# Designing a nanobody against BrxF

The target is the bacterial BREX-3 system P-loop-containing protein BrxF.

Target sequence: MGIIIKSNMLAAEKDTYRLLVYCSAPSNIRDNAISINTKLAEKLLPLKPSRRTIRLEKCFNEIIDSIPEKSVIKDIDVLFNPDYKIDVFKMLTVSCKRKKFDLIWSGKLEDNSLVYSEEGLPDYHKYEIDCYDIVCVV

Starting nanobody, numbered sequentially rather than by an antibody scheme: EVQLQASGGGLVQAGGSLRLSCAASRSIFNFLMMGWYRQAPGKQRELVASIFMLAKPHYPDSVKGRFAISRDNAENTVYLQMNSLKPEDTAVYYCNTRANVTRRFWGQGTQVTVSS

This is the structural model for those sequences.
């Protein structure tokens, strides 16, 4: 299942189909990454609010289809909208197996979990790494 | 950089209503989350309303049904409509926005005092 590796071990993971999650990314990787928030919001905004959850994965996959294989993506905050009630990392791992990409994680890595936002806030999510087929890079 | 200014506070009788405004110095169209927090003397700041990009508003049980958050992108302003006010709603109210999960901007507060 999911593992945590240090950045100096990254070369060994470049041939995997697993989602690579940068928990700390160098500026050259971050600056060249493709930002998702605006692209995804533009696809969802024309839809009635009641349809956005149903179409979310399709809209995300359309964006992934439009970018080069093995692209690094960033800024996926729209996926954590509390109305969508989806398991974001399950969706991401499925999408990554379909067309490979890497992810820059803007949240935290705490105690073998990826943590988005803060307890008490409506967009708070905690993802135990062992539950997902991912490689977290520190 | 975003500057936020909350206004519209004041003194109101219990059961009354008040509308707070939060004006942003820059466009709020693509901000991740806008929210209202309050802080009573001796207490920690607590969330009372939030609106995530493209989402329904969220409220804690203590204010649900009485408070309503809304946004006006043309005016770069977020509002908090407060109805059926109680003395325990007395606090300094702050607006907040997040550009992403780690970058937050706070406005100066506006005092709301609810007398019995």
């Amino acid at each position: 299942m999911g593992i945590i590796i240090k950045s100096n071990m990254l070369a060994a993971e470049k041939d995997t189909y697993r989602l690579l999650v940068y928990c700390s990314a160098p500026s050259n990787i971050r600056d060249n990454a493709i930002s998702i928030n605006t692209k995804l919001a533009e696809k969802l905004l024309p839809l009635k609010p009641s349809r956005r959850t149903i179409r979310l994965e399709k809209c995300f996959n359309e964006i992934i289809d439009s970018i080069p294989e093995k692209s690094v993506i960033k800024d996926i905050d729209v996926l954590f909208n509390p109305d969508y009630k989806i398991d974001v990392f399950k969706m991401l791992t499925v999408s990554c197996k379909r067309k490979k990409f890497d992810l820059i994680w803007s949240g935290k890595l705490e105690d073998n979990s990826l943590v988005y936002s803060e307890e008490g806030l409506p967009d708070y999510h905690k993802y135990e790494i062992d539950c997902y087929d991912i490689v977290c890079v520190v | 950089e975003v500057q936020l200014q909350a206004s519209g506070g004041g003194l109101v009788q219990a059961g009354g209503s008040l509308r707070l405004s939060c004006a942003a110095s820059r466009s709020i169209f693509n901000f991740l989350m806008m929210g209202w927090y309050r802080q009573a003397p001796g207490k920690q700041r607590e969330l009372v309303a939030s609106i995530f990009m493209l989402a329904k508003p969220h409220y804690p049980d203590s204010v649900k049904g009485r408070f309503a958050i809304s946004r006006d992108n043309a005016e770069n302003t977020v509002y908090l409509q407060m109805n059926s006010l109680k003395p325990e709603d007395t606090a300094v109210y702050y607006c907040n926005t997040r550009a992403n999960v780690t970058r937050r901007f706070w406005g100066q507060g506006t005092q709301v005092t609810v007398s019995s």

All structures and binding effects here come from computation, not experiment.

## Design 1

Problem: What do Met53Val in CDR2 and Thr102Ala in CDR3 do to the starting nanobody?

Solution: Predicted affinity is about the same, so the starting sequence remains the working design. Val53 keeps the hydrogen bond to target Asn81, plausibly because it comes from the backbone. Ala102, like threonine, only grazes target Ser106.

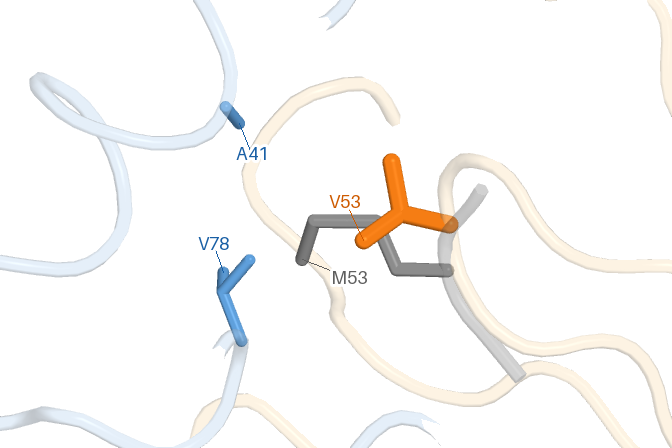
Met53Val near target Ala41 and Val78, with the old side chain gray, the new one orange and target residues blue. Only one of the repeated predictions is pictured each time, with dashes for its possible hydrogen bonds; the description keeps to bonds found in a majority of the models.

## Design 2

Problem: How does the nanobody fare with Leu32Val in CDR1 and Asn100Thr in CDR3?

Solution: It is a better predicted binder and becomes the working design. Val32 rests against target Asp77 as leucine did, while Thr100 brushes target Asp75 as well as Asp77. Binder Phe52 trades target Phe80 and Asn81 for Pro122, suggesting that the shorter, branched side chains let the nanobody settle differently.

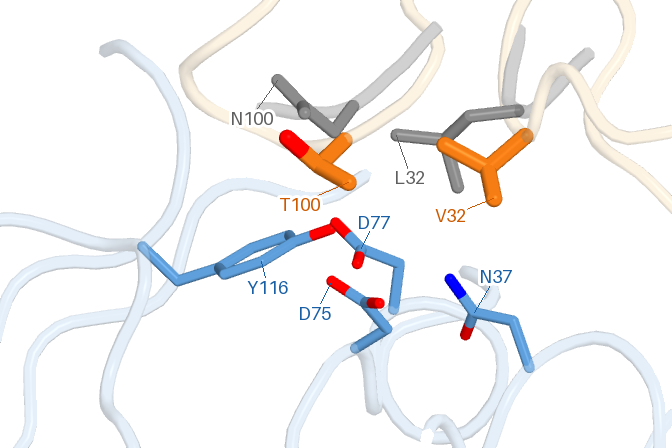
Leu32Val and Asn100Thr with target Asn37, Asp75, Asp77 and Tyr116.

## Design 3

Problem: What follows from Asn30Leu in CDR1 together with Thr100Ser in CDR3?

Solution: The modelled interaction gets weaker, and neither replacement is kept. No reliable bound structure emerges. Leucine's side chain cannot supply the hydrogen bond Asn30 made to target Thr38, and serine lacks threonine's methyl group near target Asp75 and Asp77. Either loss could matter.

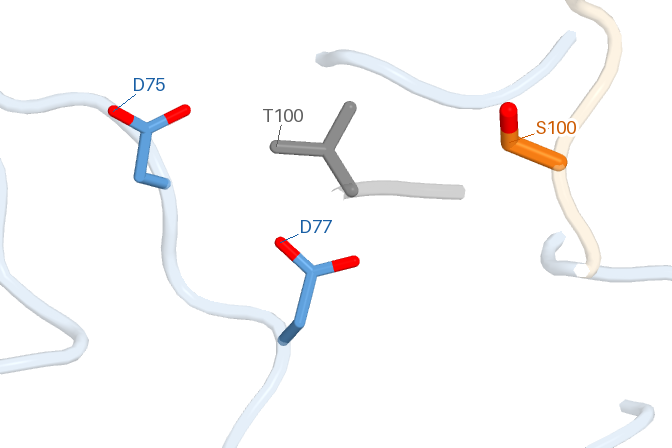
Thr100Ser laid onto the earlier design's pose, beside target Asp75 and Asp77.

## Design 4

Problem: How does Asn30Pro in CDR1 combine with Phe52His and His58Ile in CDR2?

Solution: Predicted affinity decreases, so the working design stands. The model cannot place this variant with certainty. Proline may forfeit the hydrogen bond to target Thr38, and the more polar histidine may cover target Pro82, Pro122 and Asp123 less well than Phe52. The effect of Ile58 cannot be separated from these.

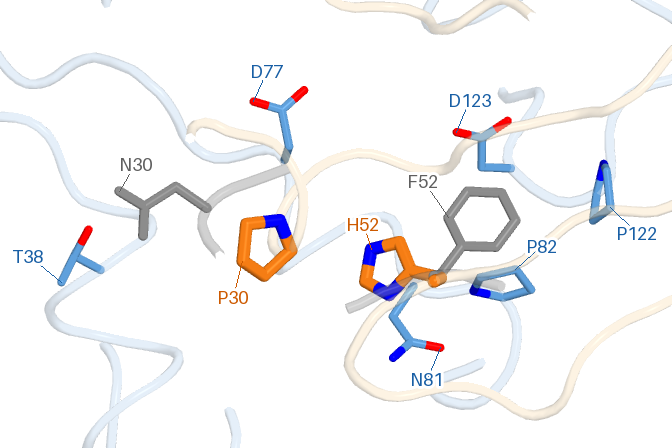
Phe52His and Asn30Pro with target Thr38, Pro82, Pro122 and Asp123.

## Design 5

Problem: What is the effect of Ser50Val in CDR2 with Thr102Ser in CDR3?

Solution: The nanobody is more likely to bind, by the model, and both replacements carry forward. Ser50 only skimmed target Pro122, whereas Val50 packs against it. Ser102 keeps a light touch on target Ser106. A nonpolar side chain meeting the proline ring is a plausible cause, though it is not tested alone.

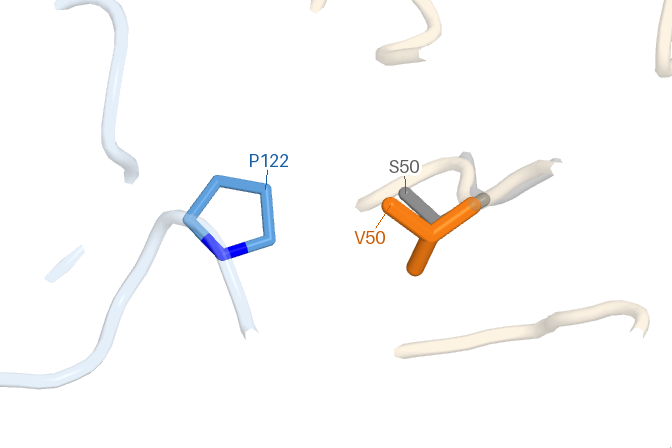
Ser50Val beside target Pro122.

## Design 6

Problem: What happens with Leu54Tyr in CDR2 and Arg98Asn in CDR3?

Solution: This is a far poorer predicted binder and is set aside. Its bound arrangement is unresolved. Leu54 lay against target Ala41, Leu44 and Leu45, a helical, nonpolar patch where tyrosine may be too bulky. Arg98 hydrogen-bonded to target Ser117 and formed a salt bridge with target Asp123, a charge pairing that neutral asparagine cannot reproduce.

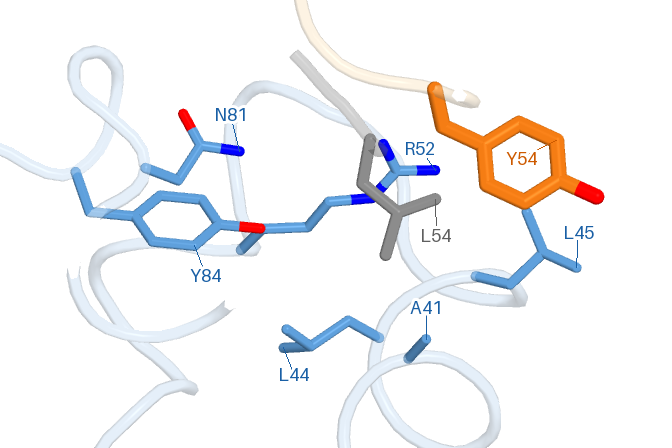
Leu54Tyr laid onto the earlier design's pose, near target Ala41, Leu44 and Leu45.

## Design 7

Problem: How do Met33Leu, Phe52Leu and Thr100Asp, one in each CDR, affect the working design?

Solution: They weaken the modelled interaction and are dropped. Leu33 meets target Leu121 more fully than methionine did, but Leu52 loses target Pro122 while keeping Pro82 and Asp123. Asp100 has no lasting contact, perhaps because target Asp75 and Asp77, which threonine brushed, repel its negative charge.

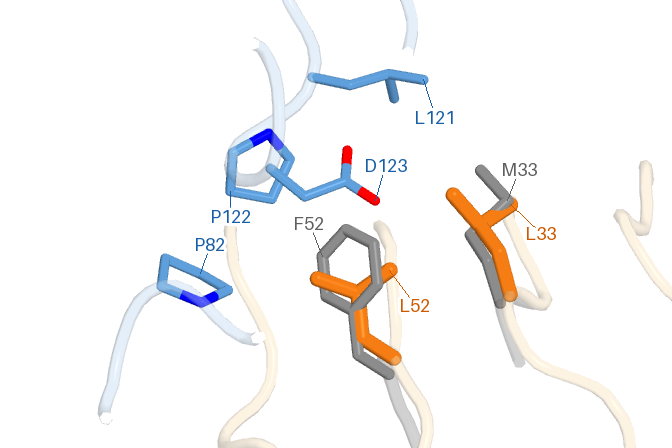
Phe52Leu and Met33Leu with target Pro82, Leu121, Pro122 and Asp123.

## Design 8

Problem: What comes of pairing Phe52Asp in CDR2 with Arg98Lys in CDR3?

Solution: Predicted affinity decreases sharply, and the working design is unchanged. Without a dependable complex, only the old contacts offer clues. Asp52 would put a negative charge near target Asp123 and remove the ring covering target Pro82 and Pro122. Lys98 stays positive but may not bridge target Ser117 and Asp123 as arginine did.

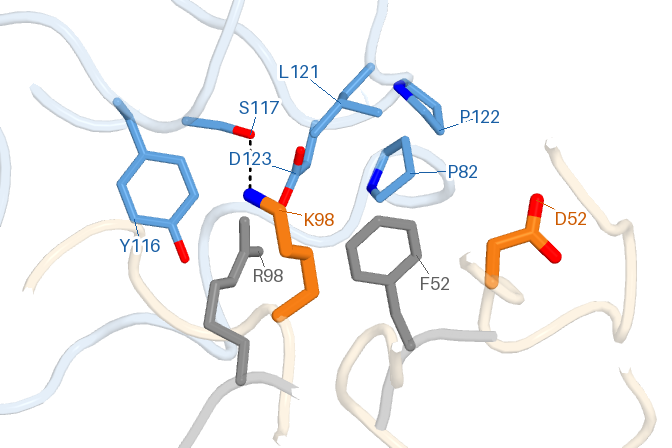
Arg98Lys and Phe52Asp with target Pro82, Ser117, Pro122 and Asp123.

## Design 9

Problem: How does the nanobody respond to Met53Leu and His58Tyr, both in CDR2?

Solution: It is about as likely to bind, by the model, and the pair is not adopted. Leu53 retains the backbone hydrogen bond to target Asn81 but loses methionine's contact with target Ala41. Tyr58 stays on target Pro122 and leaves Pro82. These lost contacts appear to cost little.

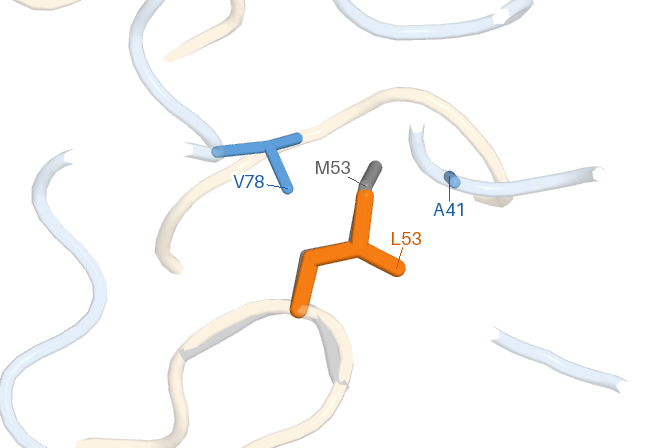
Met53Leu near target Ala41 and Val78.

## Design 10

Problem: What results from Ala55Gly in CDR2 and Arg98Tyr in CDR3?

Solution: The modelled interaction gets stronger, making this the working design. Gly55, like alanine, hardly meets target Asn81 and Asp83. Tyr98 exchanges arginine's salt bridge with target Asp123 for a hydrogen bond and loses the bond to target Ser117.

Elsewhere, binder Asn30 and the Ala99 backbone gain hydrogen bonds to target Thr38 and Asn37 respectively, while the binder's Leu54 backbone switches from target Asn81 to Arg52. The gain may reflect this wider adjustment.

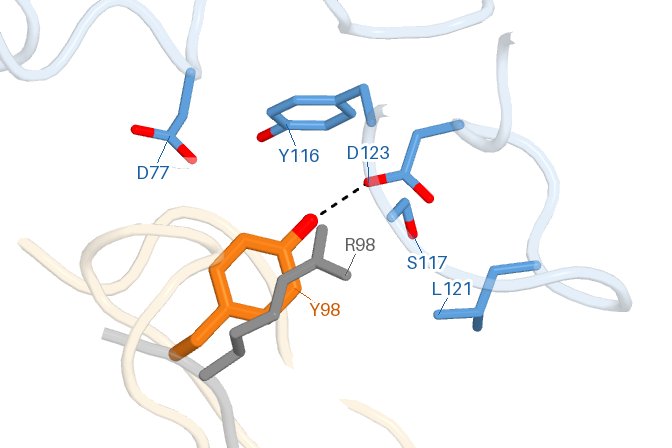
Arg98Tyr with target Tyr116, Ser117, Leu121 and Asp123.

## Design 11

Problem: What do Met33Trp in CDR1, Met53Leu in CDR2 and the reversal Tyr98Arg in CDR3 do together?

Solution: Predicted affinity increases, and all three enter the working design. Trp33 keeps methionine's contact with target Leu121, and its broad ring also reaches target Asp123. Leu53 adds packing against target Ala41 to the backbone bond with Asn81. Arg98 gives up tyrosine's bond to target Asp123 for one to Ser117 and a salt bridge with Glu118.

Binder Thr100 also settles against target Asp75 and Asp77. Both packing and charge pairing may contribute.

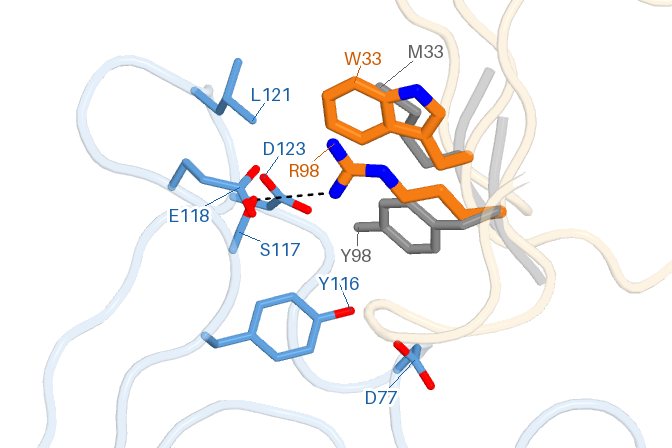
Tyr98Arg and Met33Trp with target Ser117, Glu118, Leu121 and Asp123.

## Design 12

Problem: How does Trp33Phe in CDR1 fare alongside Leu54Gly and Gly55Ala in CDR2?

Solution: By the model, this design is much less likely to bind, and it is discarded. Phe33 holds target Leu121 but not Asp123, while Ala55 now presses on target Asp83. Gly54 moves the backbone hydrogen bond from target Tyr84 to Arg52 and has no side chain to cover Ala41, Leu44 and Leu45. That lost burial probably matters, even though binder Leu53 shifts onto target Leu45.

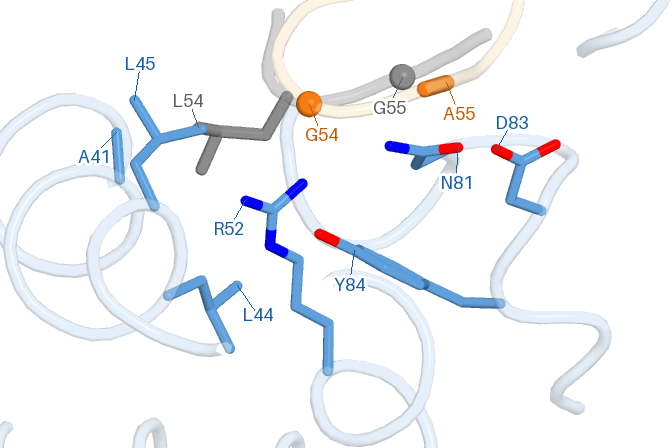
Leu54Gly and Gly55Ala with target Ala41, Leu44, Leu45, Arg52 and Asp83.

## Design 13

Problem: What is the outcome of Gly55Ile in CDR2 with Arg103Met in CDR3?

Solution: The modelled interaction gets much weaker, so neither is retained. No clear binding geometry is found. Gly55 sat at the edge of target Asn81 and Asp83, where isoleucine may crowd the interface or strain the loop. Arg103 had no persistent target partner, so contacts cannot explain any part it plays.

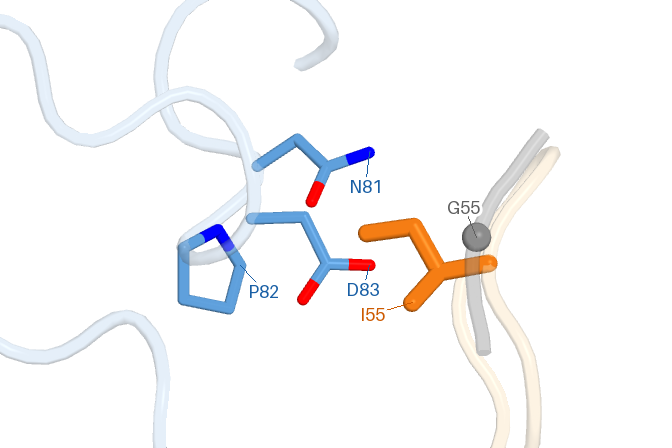
Gly55Ile near target Asn81, Pro82 and Asp83.

## Design 14

Problem: What do the CDR2 replacements Val50Thr and Phe52Ala change?

Solution: They give a far poorer predicted binder, leaving the working design in place. Thr50 only grazes target Pro122, as Val50 does by this stage. Ala52 merely brushes target Asn81, abandoning Pro82, Pro122 and Asp123. Binder Trp33 shifts onto target Pro122, and both it and framework Leu47 lose target Leu121. The phenyl ring may therefore also support neighbouring contacts.

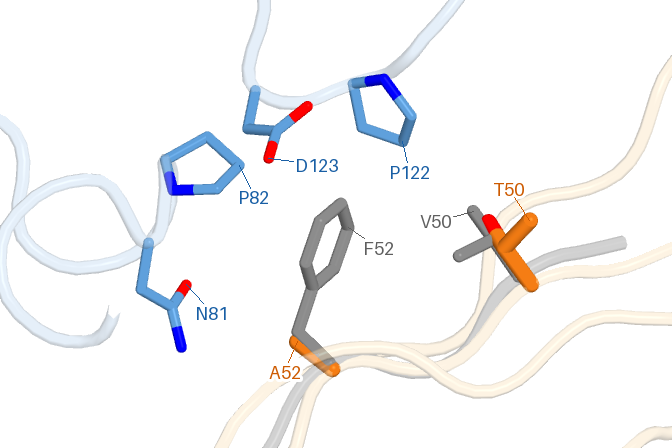
Phe52Ala and Val50Thr with target Asn81, Pro82, Pro122 and Asp123.

## Design 15

Problem: What happens when Leu54Ile in CDR2 joins Ala99Ser and Val101Arg in CDR3?

Solution: Predicted affinity decreases greatly, and none is kept. Ile54 still covers target Leu44 and Leu45, exchanging Ala41 for Val78 and Tyr84. Ser99 loses a faint contact with target Asn37. Val101 nestled against target Ser106, Tyr116 and Ser117, with a backbone hydrogen bond to Asp77, and Arg101 maintains none of this. The long, charged side chain may not fit there, though the other replacements could contribute.

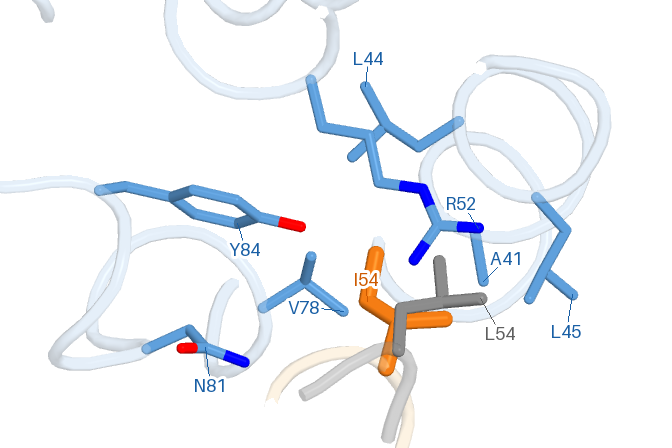
Leu54Ile with target Ala41, Leu44, Leu45, Val78 and Tyr84.

## What BrxF wants from a binder

Design 11 is the best overall and a far better predicted binder than the start. It carries Leu32Val, Met33Trp, Ser50Val, Met53Leu, Ala55Gly, Asn100Thr and Thr102Ser.

Final sequence: EVQLQASGGGLVQAGGSLRLSCAASRSIFNFVWMGWYRQAPGKQRELVAVIFLLGKPHYPDSVKGRFAISRDNAENTVYLQMNSLKPEDTAVYYCNTRATVSRRFWGQGTQVTVSS

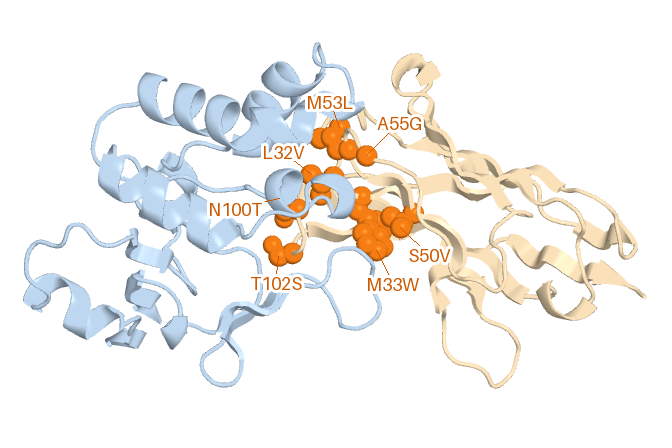
The final complex, with the target pale blue, the binder pale orange and side chains that differ from the start as orange spheres.

Because replacements come in groups, preferences at single positions are inferences. The predictions favor aromatic rings at binder positions 33 and 52, with tryptophan on target Leu121 and phenylalanine across target Pro82 and Pro122. They also favor Leu54 on the target's Ala41, Leu44 and Leu45 patch, and compact Val101 against target Tyr116.

Around this core, they favor Asn30 bonding to target Thr38, small uncharged Val32 and Thr100 beside target Asp77, and glycine at binder position 55. Binder Arg98 and Arg104 pair with target Glu118, although hydrogen-bonding tyrosine also serves at 98. Binder positions 53 and 102 tolerate modest changes.

The predictions favor avoiding smaller or polar side chains at binder position 52, loss of Asn30 or Leu54, bulk at 55, negative charge at 100 and a long charged side chain at 101.